Student: The target is the Ragulator complex protein LAMTOR5 homolog from Ixodes scapularis.

Target sequence: MEAPLVKCLDEILDSGAVGVICADKDGLALHSAGQVQLRAAGVITALASLAKQIDPSCDTTPTIHLESDSLDVYIQQKEQVSLAVYSTPKK

Starting antibody Fv, numbered sequentially along each chain: VH: QVQLVQSGAEVKKPGASVKVSCKASGYTRTSRRIHWVRQAPGQGLEWMGYIILKSGVTKYNEKFKGKATMTSDTSASTAYMELSSLRSDDTAVYYCARSTRSSIFGLHYWGQGTTVTVSS VL: DIVMTQSPSTLSASVGDRVTITCKASQSVDDYLAWYQQKPGKAPKLLISDASKLQSGVPSRFSGSGSGTEFTLTISSLQPDDFATYFCQQYYPLSVTFGQGTKLEIK

Structure prediction before any mutation:
């Protein structure tokens, strides 16, 4: 199962992302690549879990989009796995 | 096993353009980003940007936007950098470099460099 | 942009000496810092990534430390092969900048 995940993360980087990290339900990093700190796994998981509480009636977990001068970060949780994608700002 | 082979030295006049190539060879499971770094004579290193060979996606250092254009030929595993409107202060060695997947900005593999000389 | 300042600019030392080169960032770069060695006429060689991760094939006399804004490269026992110019490189998300270099001259 790890080989398909690694390939998916590699494709995200090849499309232009500068970092990717995937974490389990407990905030432990499952895989990471590129410019990302492993210690962010817990924060990413916590943010995704809190975002679900904003609209508990929604069938899907919302996508979090964090914009800053240095990075854009996209966070989504699916099936107890949290994925964060780090990109350069589009502006 | 991973090799980056660059095109040969160039001598150009001001106002001309030059296109430097960087052929990546050797099978590897590393990042497909090719970085370009320049070094003027007796000077330090300046990062110019990168291109992703597979997608053609680029990231430029703002300083070199308008001066440098990066392109790629995925089928030939070759990255190109074209410098336009050359001036004498563009005289430098131009390196291509490649990272691993775990550190896309740590430059593990370097080409031999291409000397571009701009003189009247 | 994040400015990387190395000190000293030139360092003279003898074989066997312990040598330390410092790199300071104008703002925090966490541990996103690399060290390179460059010999005359050659491309740079990556020695250390992520502030302290020694690269494969690099002698263990090389070490890196630091985080945030101040970083050091240490050579524990200088060898003749270590004559070179050394560069730090930050790669905190938006851009890549190099220090201006430290020339290590062996007496």
């Amino acid at each position: 199962m790890e080989a398909p995940l690694v390939k998916c993360l590699d494709e995200i980087l090849d499309s232009g992302a500068v970092g990717v990290i995937c974490a389990d339900k407990d905030g432990l990093a499952l895989h990471s690549a590129g410019q990302v700190q492993l210690r962010a796994a817990g924060v990413i998981t916590a943010l995704a879990s809190l975002a679900k509480q904003i609209d508990p009636s929604c069938d899907t977990t919302p996508t979090i989009h964090l914009e800053s001068d240095s990075l854009d970060v996209y966070i989504q949780q699916k099936e107890q796995v949290s994925l964060a994608v780090y990109s350069t700002p589009k502006k | 096993q991973v090799q980056l082979v660059q095109s040969g030295a160039e001598v150009k006049k001001p106002g001309a353009s030059v296109k430097v190539s960087c052929k990546a060879s050797g099978y590897t499971r590393t990042s497909r980003r090719i970085h370009w770094v320049r070094q003027a004579p007796g000077q330090g290193l300046e990062w110019m940007g990168y291109i992703i060979l597979k997608s053609g996606v680029t990231k430029y250092n703002e300083k070199f936007k308008g001066k440098a254009t990066m392109t790629s030929d995925t089928s030939a595993s070759t990255a190109y950098m074209e410098l336009s409107s050359l001036r004498s202060d563009d005289t430098a060695v131009y390196y291509c470099a490649r990272s691993t997947r775990s550190s896309i900005f740590g430059l593990h593999y370097w080409g031999q460099g291409t000397t571009v000389t701009v003189s009247s | 942009d994040i400015v990387m300042t190395q000190s000293p600019s030139t360092l003279s030392a003898s074989v066997g000496d312990r040598v330390t080169i410092t790199c300071k960032a104008s703002q925090s770069v966490d541990d996103y810092l690399a060290w390179y060695q460059q010999k005359p006429g050659k491309a740079p060689k990556l020695l250390i990534s992520d502030a302290s991760k020694l690269q494969s094939g690099v002698p263990s006399r090389f070490s890196g430390s630091g985080s945030g804004t101040e970083f050091t490269l240490t050579i524990s026992s200088l060898q003749p092969d270590d004559f070179a110019t050394y560069f730090c490189q930050q790669y905190y998300p938006l851009s890549v900048t190099f220090g201006q270099g430290t020339k290590l001259e062996i007496k």

Tutor: All structures and binding outcomes here are computational predictions, and none comes from an assay.

Student: What does VH R33N with VL D30H do?

Tutor: Predicted affinity falls sharply. In the parent, VH R33 in CDR-H1 hydrogen-bonds to the backbone of target L13 and A17, and VL D30 in CDR-L1 to target Q37. The variant cannot be placed reliably, so its contacts are unknown, and neither edit can be blamed alone.

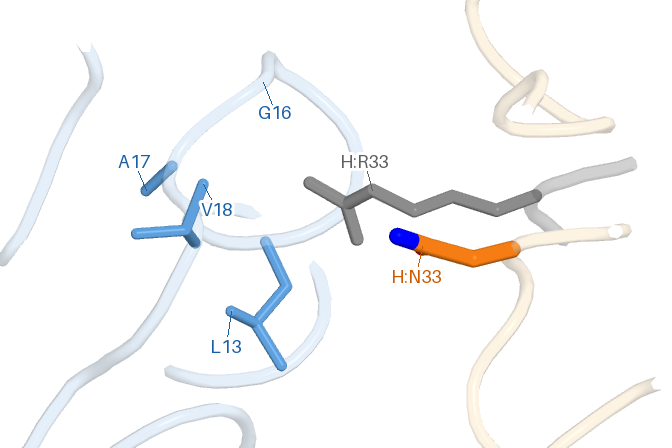
VH R33N near target L13, G16, A17 and V18, with the old side chain gray, the new one orange and target residues blue. The close-ups each come from a single predicted structure, whose polar contacts are dashed; the text goes by what most predictions agree on, which may be fewer bonds.

Student: And VH R33F with VL Y32W/P93S?

Tutor: This is a far poorer predicted binder than the parent. Besides removing the arginine, it alters VL Y32, which rests against target Q35 and Q37, and VL P93 in CDR-L3, which grazes target Q35 and S70. No dependable pose shows what the replacements do.

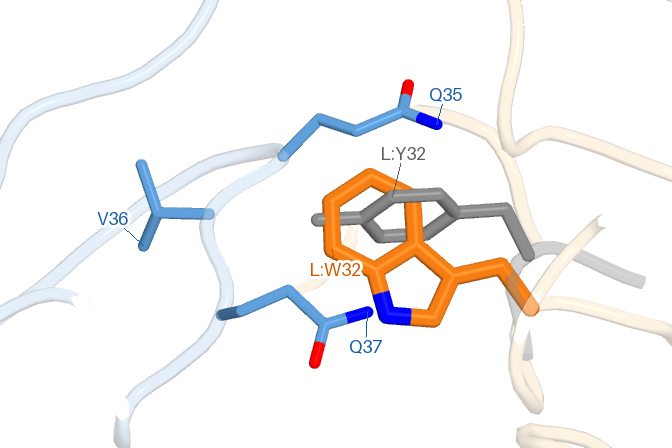
VL Y32W beside target Q35, V36 and Q37.

Student: What about VL P93S alone?

Tutor: It is predicted to be strongly deleterious, enough to account for the previous result. The pose is again uncertain, and the proline's faint contacts hardly explain such a loss. Proline restricts the backbone, so it may hold CDR-L3 in a useful shape.

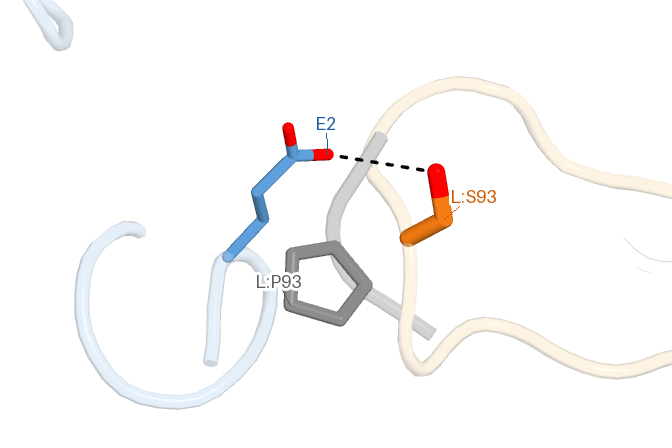
VL P93S with target E2, the old binder laid onto the new pose.

Student: And the other two edits, VH R33F with VL Y32W?

Tutor: Together they are predicted to be neutral, and the parent stays. VH F33 only brushes target L13 and A17, losing the hydrogen bonds, while the larger VL W32 covers target V36 as well as Q35 and Q37. VH K54 gains a salt bridge to target D14, and VL Y91 loses its bond to target Q35. Gains may offset losses.

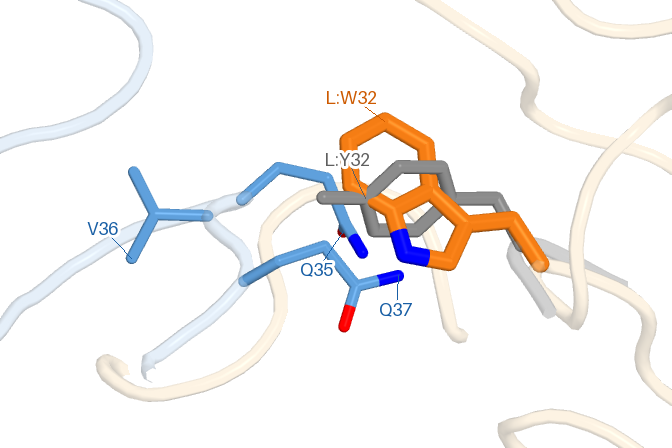
VL Y32W with target Q35, V36 and Q37.

Student: How does VL D30T/Y91N fare?

Tutor: Predicted affinity hardly moves, so it is not kept. VL T30 lets go of target Q37, while VL N91 keeps the backbone hydrogen bond to target Q35 and adds one through its amide. VL D31 also pairs with target R39, but VH F105 loses its packing against target Q35.

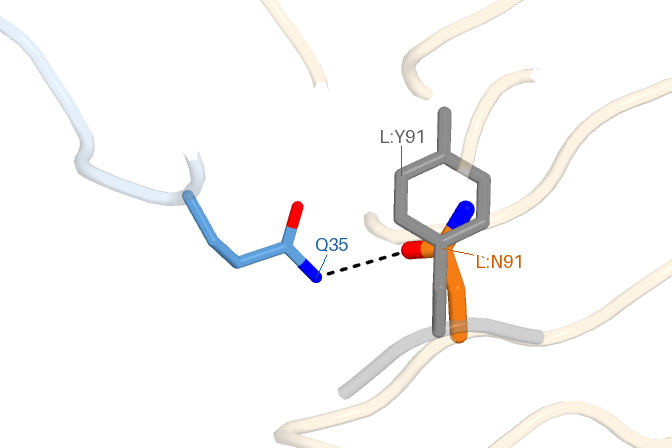
VL Y91N beside target Q35.

Student: What happens with VH K54R/F105N and VL L94T?

Tutor: The variant is far inferior by the score. In the parent, VH K54 lies against target D14, VH F105 against target Q35, and VL L94 just reaches target S70. Making two hydrophobic side chains polar could be costly, but with three edits and no trustworthy pose, that is conjecture.

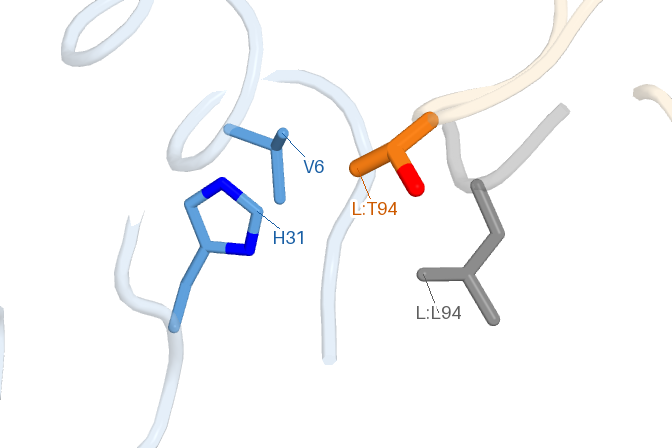
VL L94T with target V6 and H31, the old binder laid onto the new pose.

Student: What about VH K59Y, in CDR-H2?

Tutor: Predicted affinity rises, and this variant becomes the parent. The lysine only skims target T88, whereas the tyrosine settles against it. A broad, rigid ring probably gives this loop threonine a better packing surface than a flexible, charged chain does.

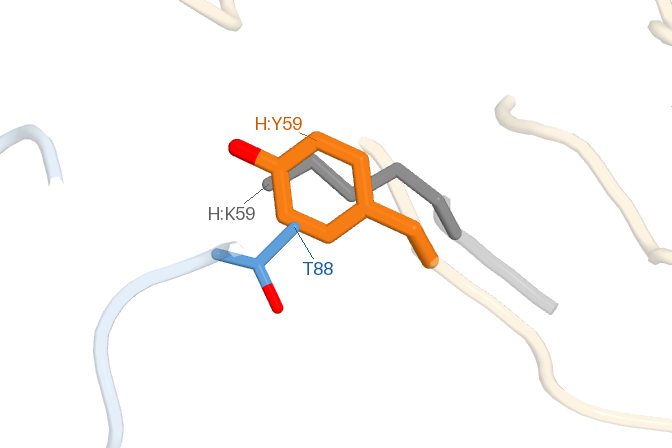
VH K59Y beside target T88.

Student: And VH I52V with VL S52T/Y92L?

Tutor: It is a slightly better predicted binder, and all three edits pass into the parent. The smaller VH V52 still rests on target D14, VL position 52 remains out of steady contact, and VL L92 now grazes target Q35. VH V57 meets target G16, and VH R101 meets target A33 and regains a backbone bond to target G34, although VL P93 loses one to target Q35. The loops may settle a little better, but no edit earns individual credit.

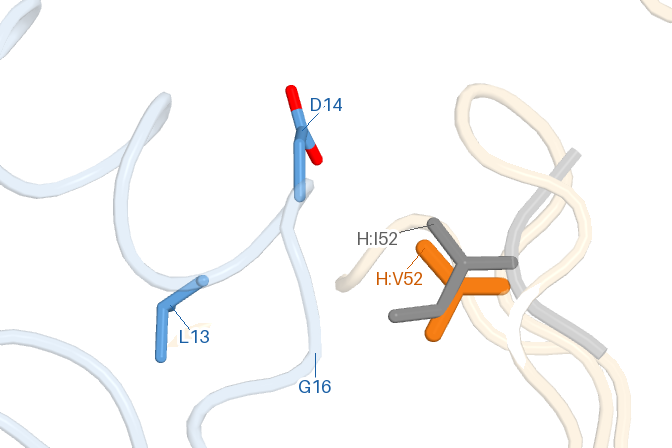
VH I52V near target L13, D14 and G16.

Student: What does VL Y32F do?

Tutor: Predicted affinity falls. The ring still lies against target Q35 and Q37, but without the hydroxyl its hydrogen bond to Q37 disappears. VH I104 also loses its backbone bond to target Q35. This glutamine-bearing loop seems to prefer a ring that carries a polar group.

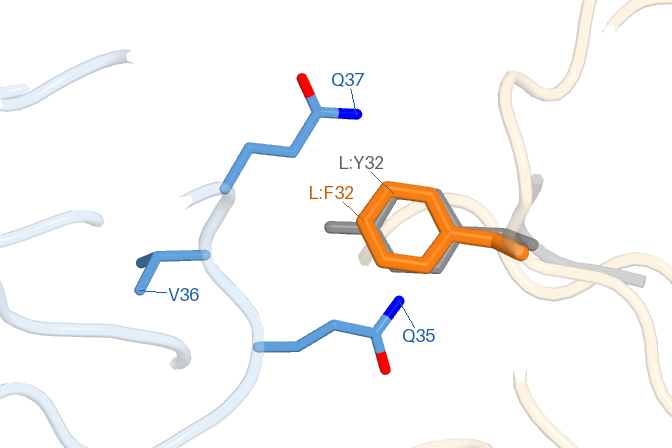
VL Y32F beside target Q35, V36 and Q37.

Student: How about VH R33H with VL Y32W/P93S?

Tutor: The combination is predicted to be strongly deleterious. The new residues all make contacts: VH H33 with target L13 and A17, VL W32 with target Q35 through Q37, and VL S93 through a backbone bond to target Q35. However, the proline's packing against target Q35 and L71 goes, as do the VH Y59 contact with target T88 and the VH R101 salt bridge to target D10. This fits the earlier cost of VL P93S without isolating it.

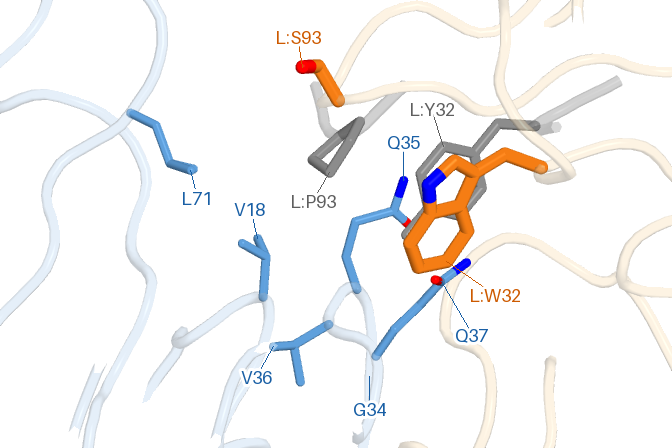
VL Y32W/P93S among target V18, G34, Q35, V36, Q37 and L71.

Student: And VH R101K with VL D30T/Y32W?

Tutor: By the score it is slightly inferior. In CDR-H3, lysine keeps the salt bridge to D10 on the target helix, but loses the arginine's contact with target A33 and backbone bond to G34. VL T30 hydrogen-bonds to target Q37, and VL W32 adds target V36 but lacks the tyrosine's bond to Q37. Keeping the positive charge may limit the cost.

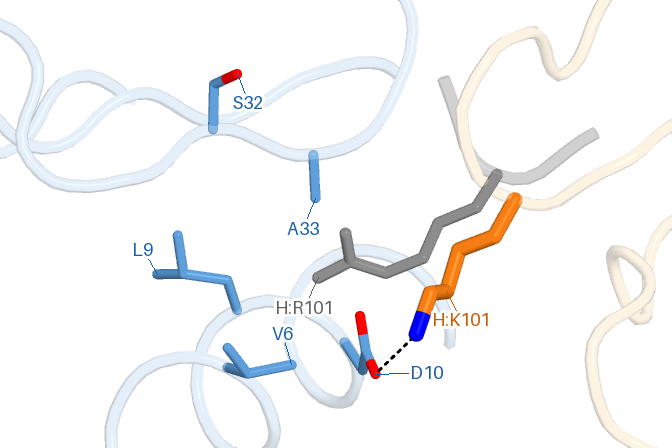
VH R101K near target V6, L9, D10, S32 and A33.

Student: What comes of VH Y50I?

Tutor: Predicted affinity falls steeply. This CDR-H2 tyrosine makes only glancing contact with target G16, V18 and T88, and the variant has no reliable pose, so contacts do not explain the drop. The ring might support neighboring loops in a way isoleucine cannot.

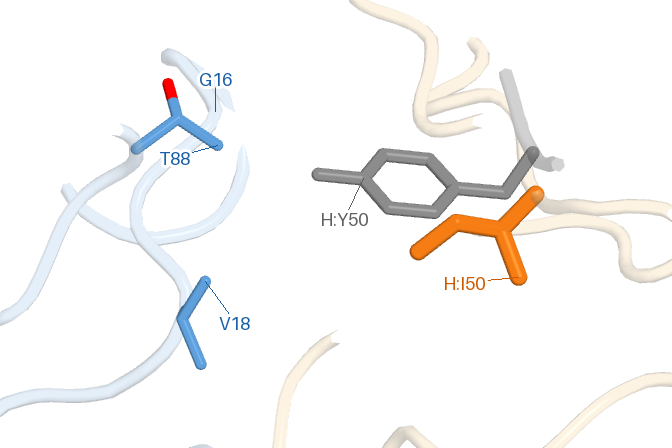
VH Y50I near target G16, V18 and T88.

Student: And VH I104Q, in CDR-H3?

Tutor: That gives a much poorer predicted binder. The parent's isoleucine sits against V18 on a target strand, while its backbone hydrogen-bonds to target Q35. The variant's placement is uncertain, but a polar amide is plausibly a poor partner for that valine.

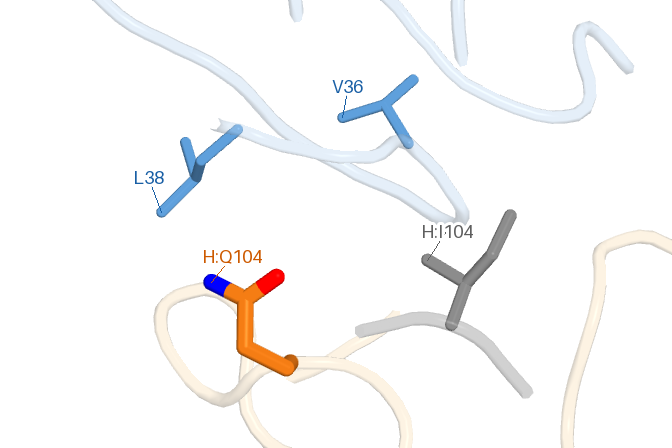
VH I104Q with target V36 and L38, the old binder laid onto the new pose.

Student: What about VH R101L with VL L92Y/P93S?

Tutor: It is far inferior to the parent by the score, and no convincing pose emerges. Leucine cannot replace the arginine's salt bridge to target D10, and VL L92Y restores the starting residue. Since VL P93S is also present, the loss cannot be assigned to the missing charge.

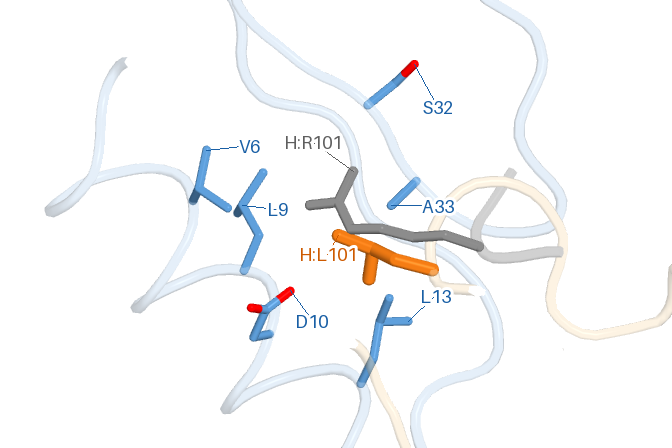
VH R101L near target V6, L9, D10, L13, S32 and A33.

Student: How does VL D30Q do?

Tutor: The edit is predicted to be deleterious. Glutamine hydrogen-bonds to target Q37, where aspartate only skims Q37 and R39. Elsewhere, though, VH R101 moves its salt bridge from target D10 to D14 and leaves target A33, and VH I104 loses its bond to target Q35. The local gain seems to come at the expense of CDR-H3.

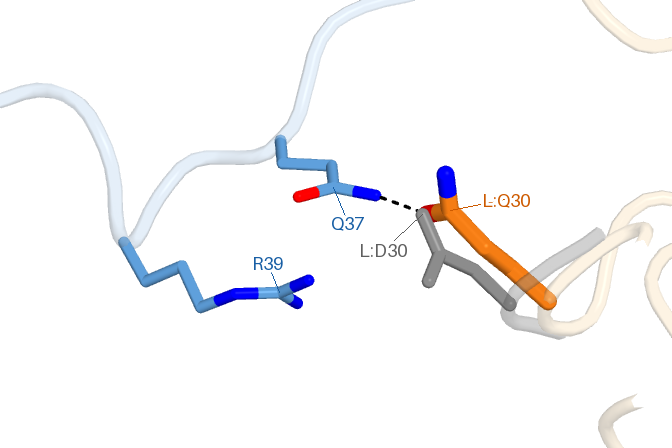
VL D30Q beside target Q37 and R39.

Student: And VH R32N, in CDR-H1?

Tutor: It is predicted to be neutral, so the parent is unchanged. Asparagine hydrogen-bonds to target D14, which the arginine scarcely reaches. Meanwhile VH R101 loses packing against target D10 and A33 and its backbone bond to target G34, perhaps cancelling the benefit.

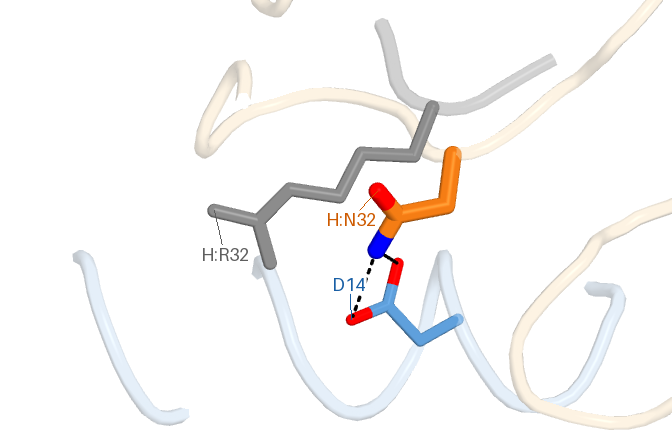
VH R32N beside target D14.

Student: What does VH S99G/G106L do?

Tutor: It is superior by the score and becomes the parent. Direct contacts do not show why: before and after, VH position 99 has no steady target contact and VH position 106 only brushes target Q35. Moving a glycine changes where CDR-H3 can bend, which might favor its bound shape, but the two edits cannot be separated.

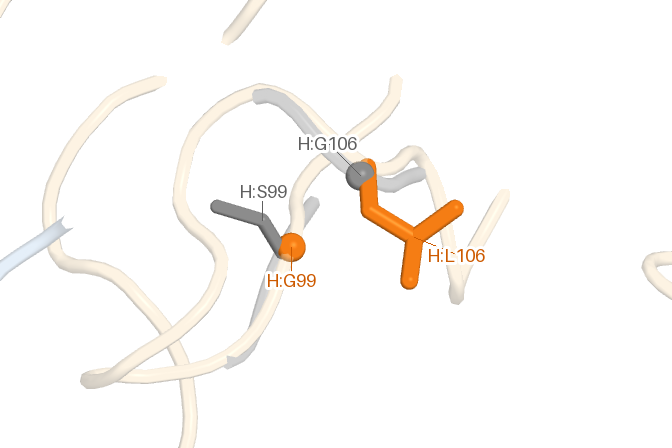
VH S99G/G106L, with no target residue close enough to be drawn.

Student: And VH F105S/L106N?

Tutor: Predicted affinity falls a long way. VH F105 lies against target V18 and Q35 and bonds to Q35 through its backbone, whereas serine keeps only a faint touch on Q35. VH N106 has no steady contact, and VH I104 and VL Y32 lose interactions with target Q35 too. Hydrophobic bulk here probably helps seat the loop.

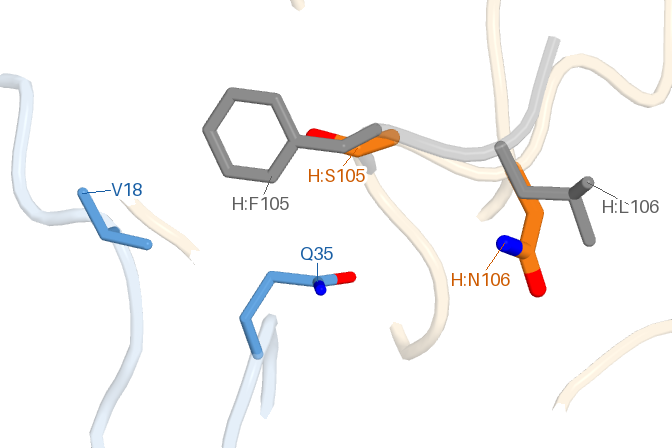
VH F105S/L106N near target V18 and Q35.

Student: What about VH R101W with VL Y32S/P93L?

Tutor: This is a poorer predicted binder than the parent. VH W101 retains target A33 and the backbone bond to G34, but forfeits the salt bridge to target D10 and the bond to target S32. The small VL S32 loses target Q35 and Q37, and VL L93 meets target S70 instead of Q35 and L71. Any of these could contribute.

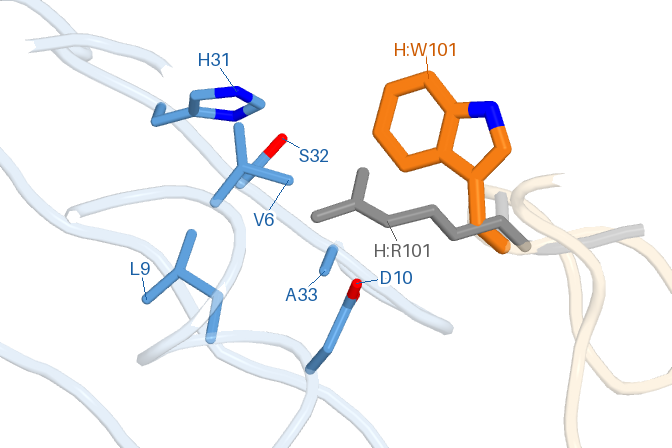
VH R101W near target V6, L9, D10, H31, S32 and A33.

Student: Which design comes out best overall?

Tutor: The one carrying VH I52V/K59Y/S99G/G106L and VL S52T/Y92L. It is a far better predicted binder than the starting design, with moderate confidence in its modelled interface.

Its sequence: VH: QVQLVQSGAEVKKPGASVKVSCKASGYTRTSRRIHWVRQAPGQGLEWMGYIVLKSGVTYYNEKFKGKATMTSDTSASTAYMELSSLRSDDTAVYYCARGTRSSIFLLHYWGQGTTVTVSS VL: DIVMTQSPSTLSASVGDRVTITCKASQSVDDYLAWYQQKPGKAPKLLISDATKLQSGVPSRFSGSGSGTEFTLTISSLQPDDFATYFCQQYLPLSVTFGQGTKLEIK

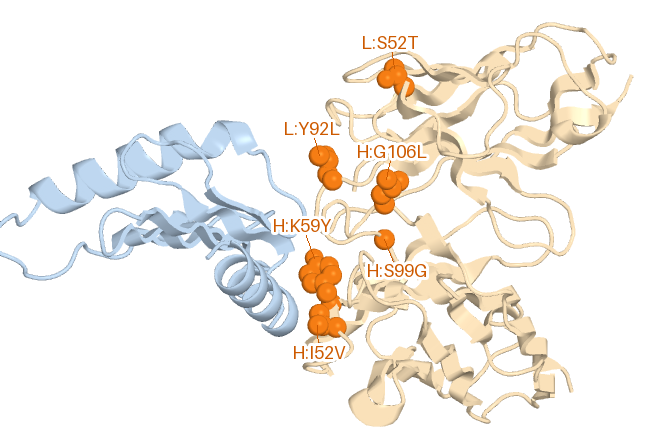
The whole final complex, with the target pale blue, the binder pale orange and side chains that differ from the start as orange spheres.

Student: So what does this target want from a binder?

Tutor: Along the target helix, the predictions favor positive charges and hydrogen-bond donors. VH R101 pairs with target D10, VH R32 and S55 engage target D14, and VH R33 bonds to the backbone of target L13 and nearby A17. There is some latitude, since VH R32N is predicted to be neutral, as is VH R33F alongside VL Y32W.

Around target V18, L71 and T88, they favor hydrophobic or aromatic side chains: VH I104, F105 and Y59, with VL P93 and L94. The target loop bearing Q35 and Q37 suits backbone hydrogen bonds from CDR-H3 and VL Y91, plus the ring and hydroxyl of VL Y32. VH Y50 and the pairing of VH G99 with L106 are favored despite little direct contact.

The predictions argue against serine at VL 93, isoleucine at VH 50, phenylalanine at VL 32 and polar replacements in the hydrophobic stretch of CDR-H3. They also give no reward for a new hydrogen bond when VH R101 loses its established contacts in exchange.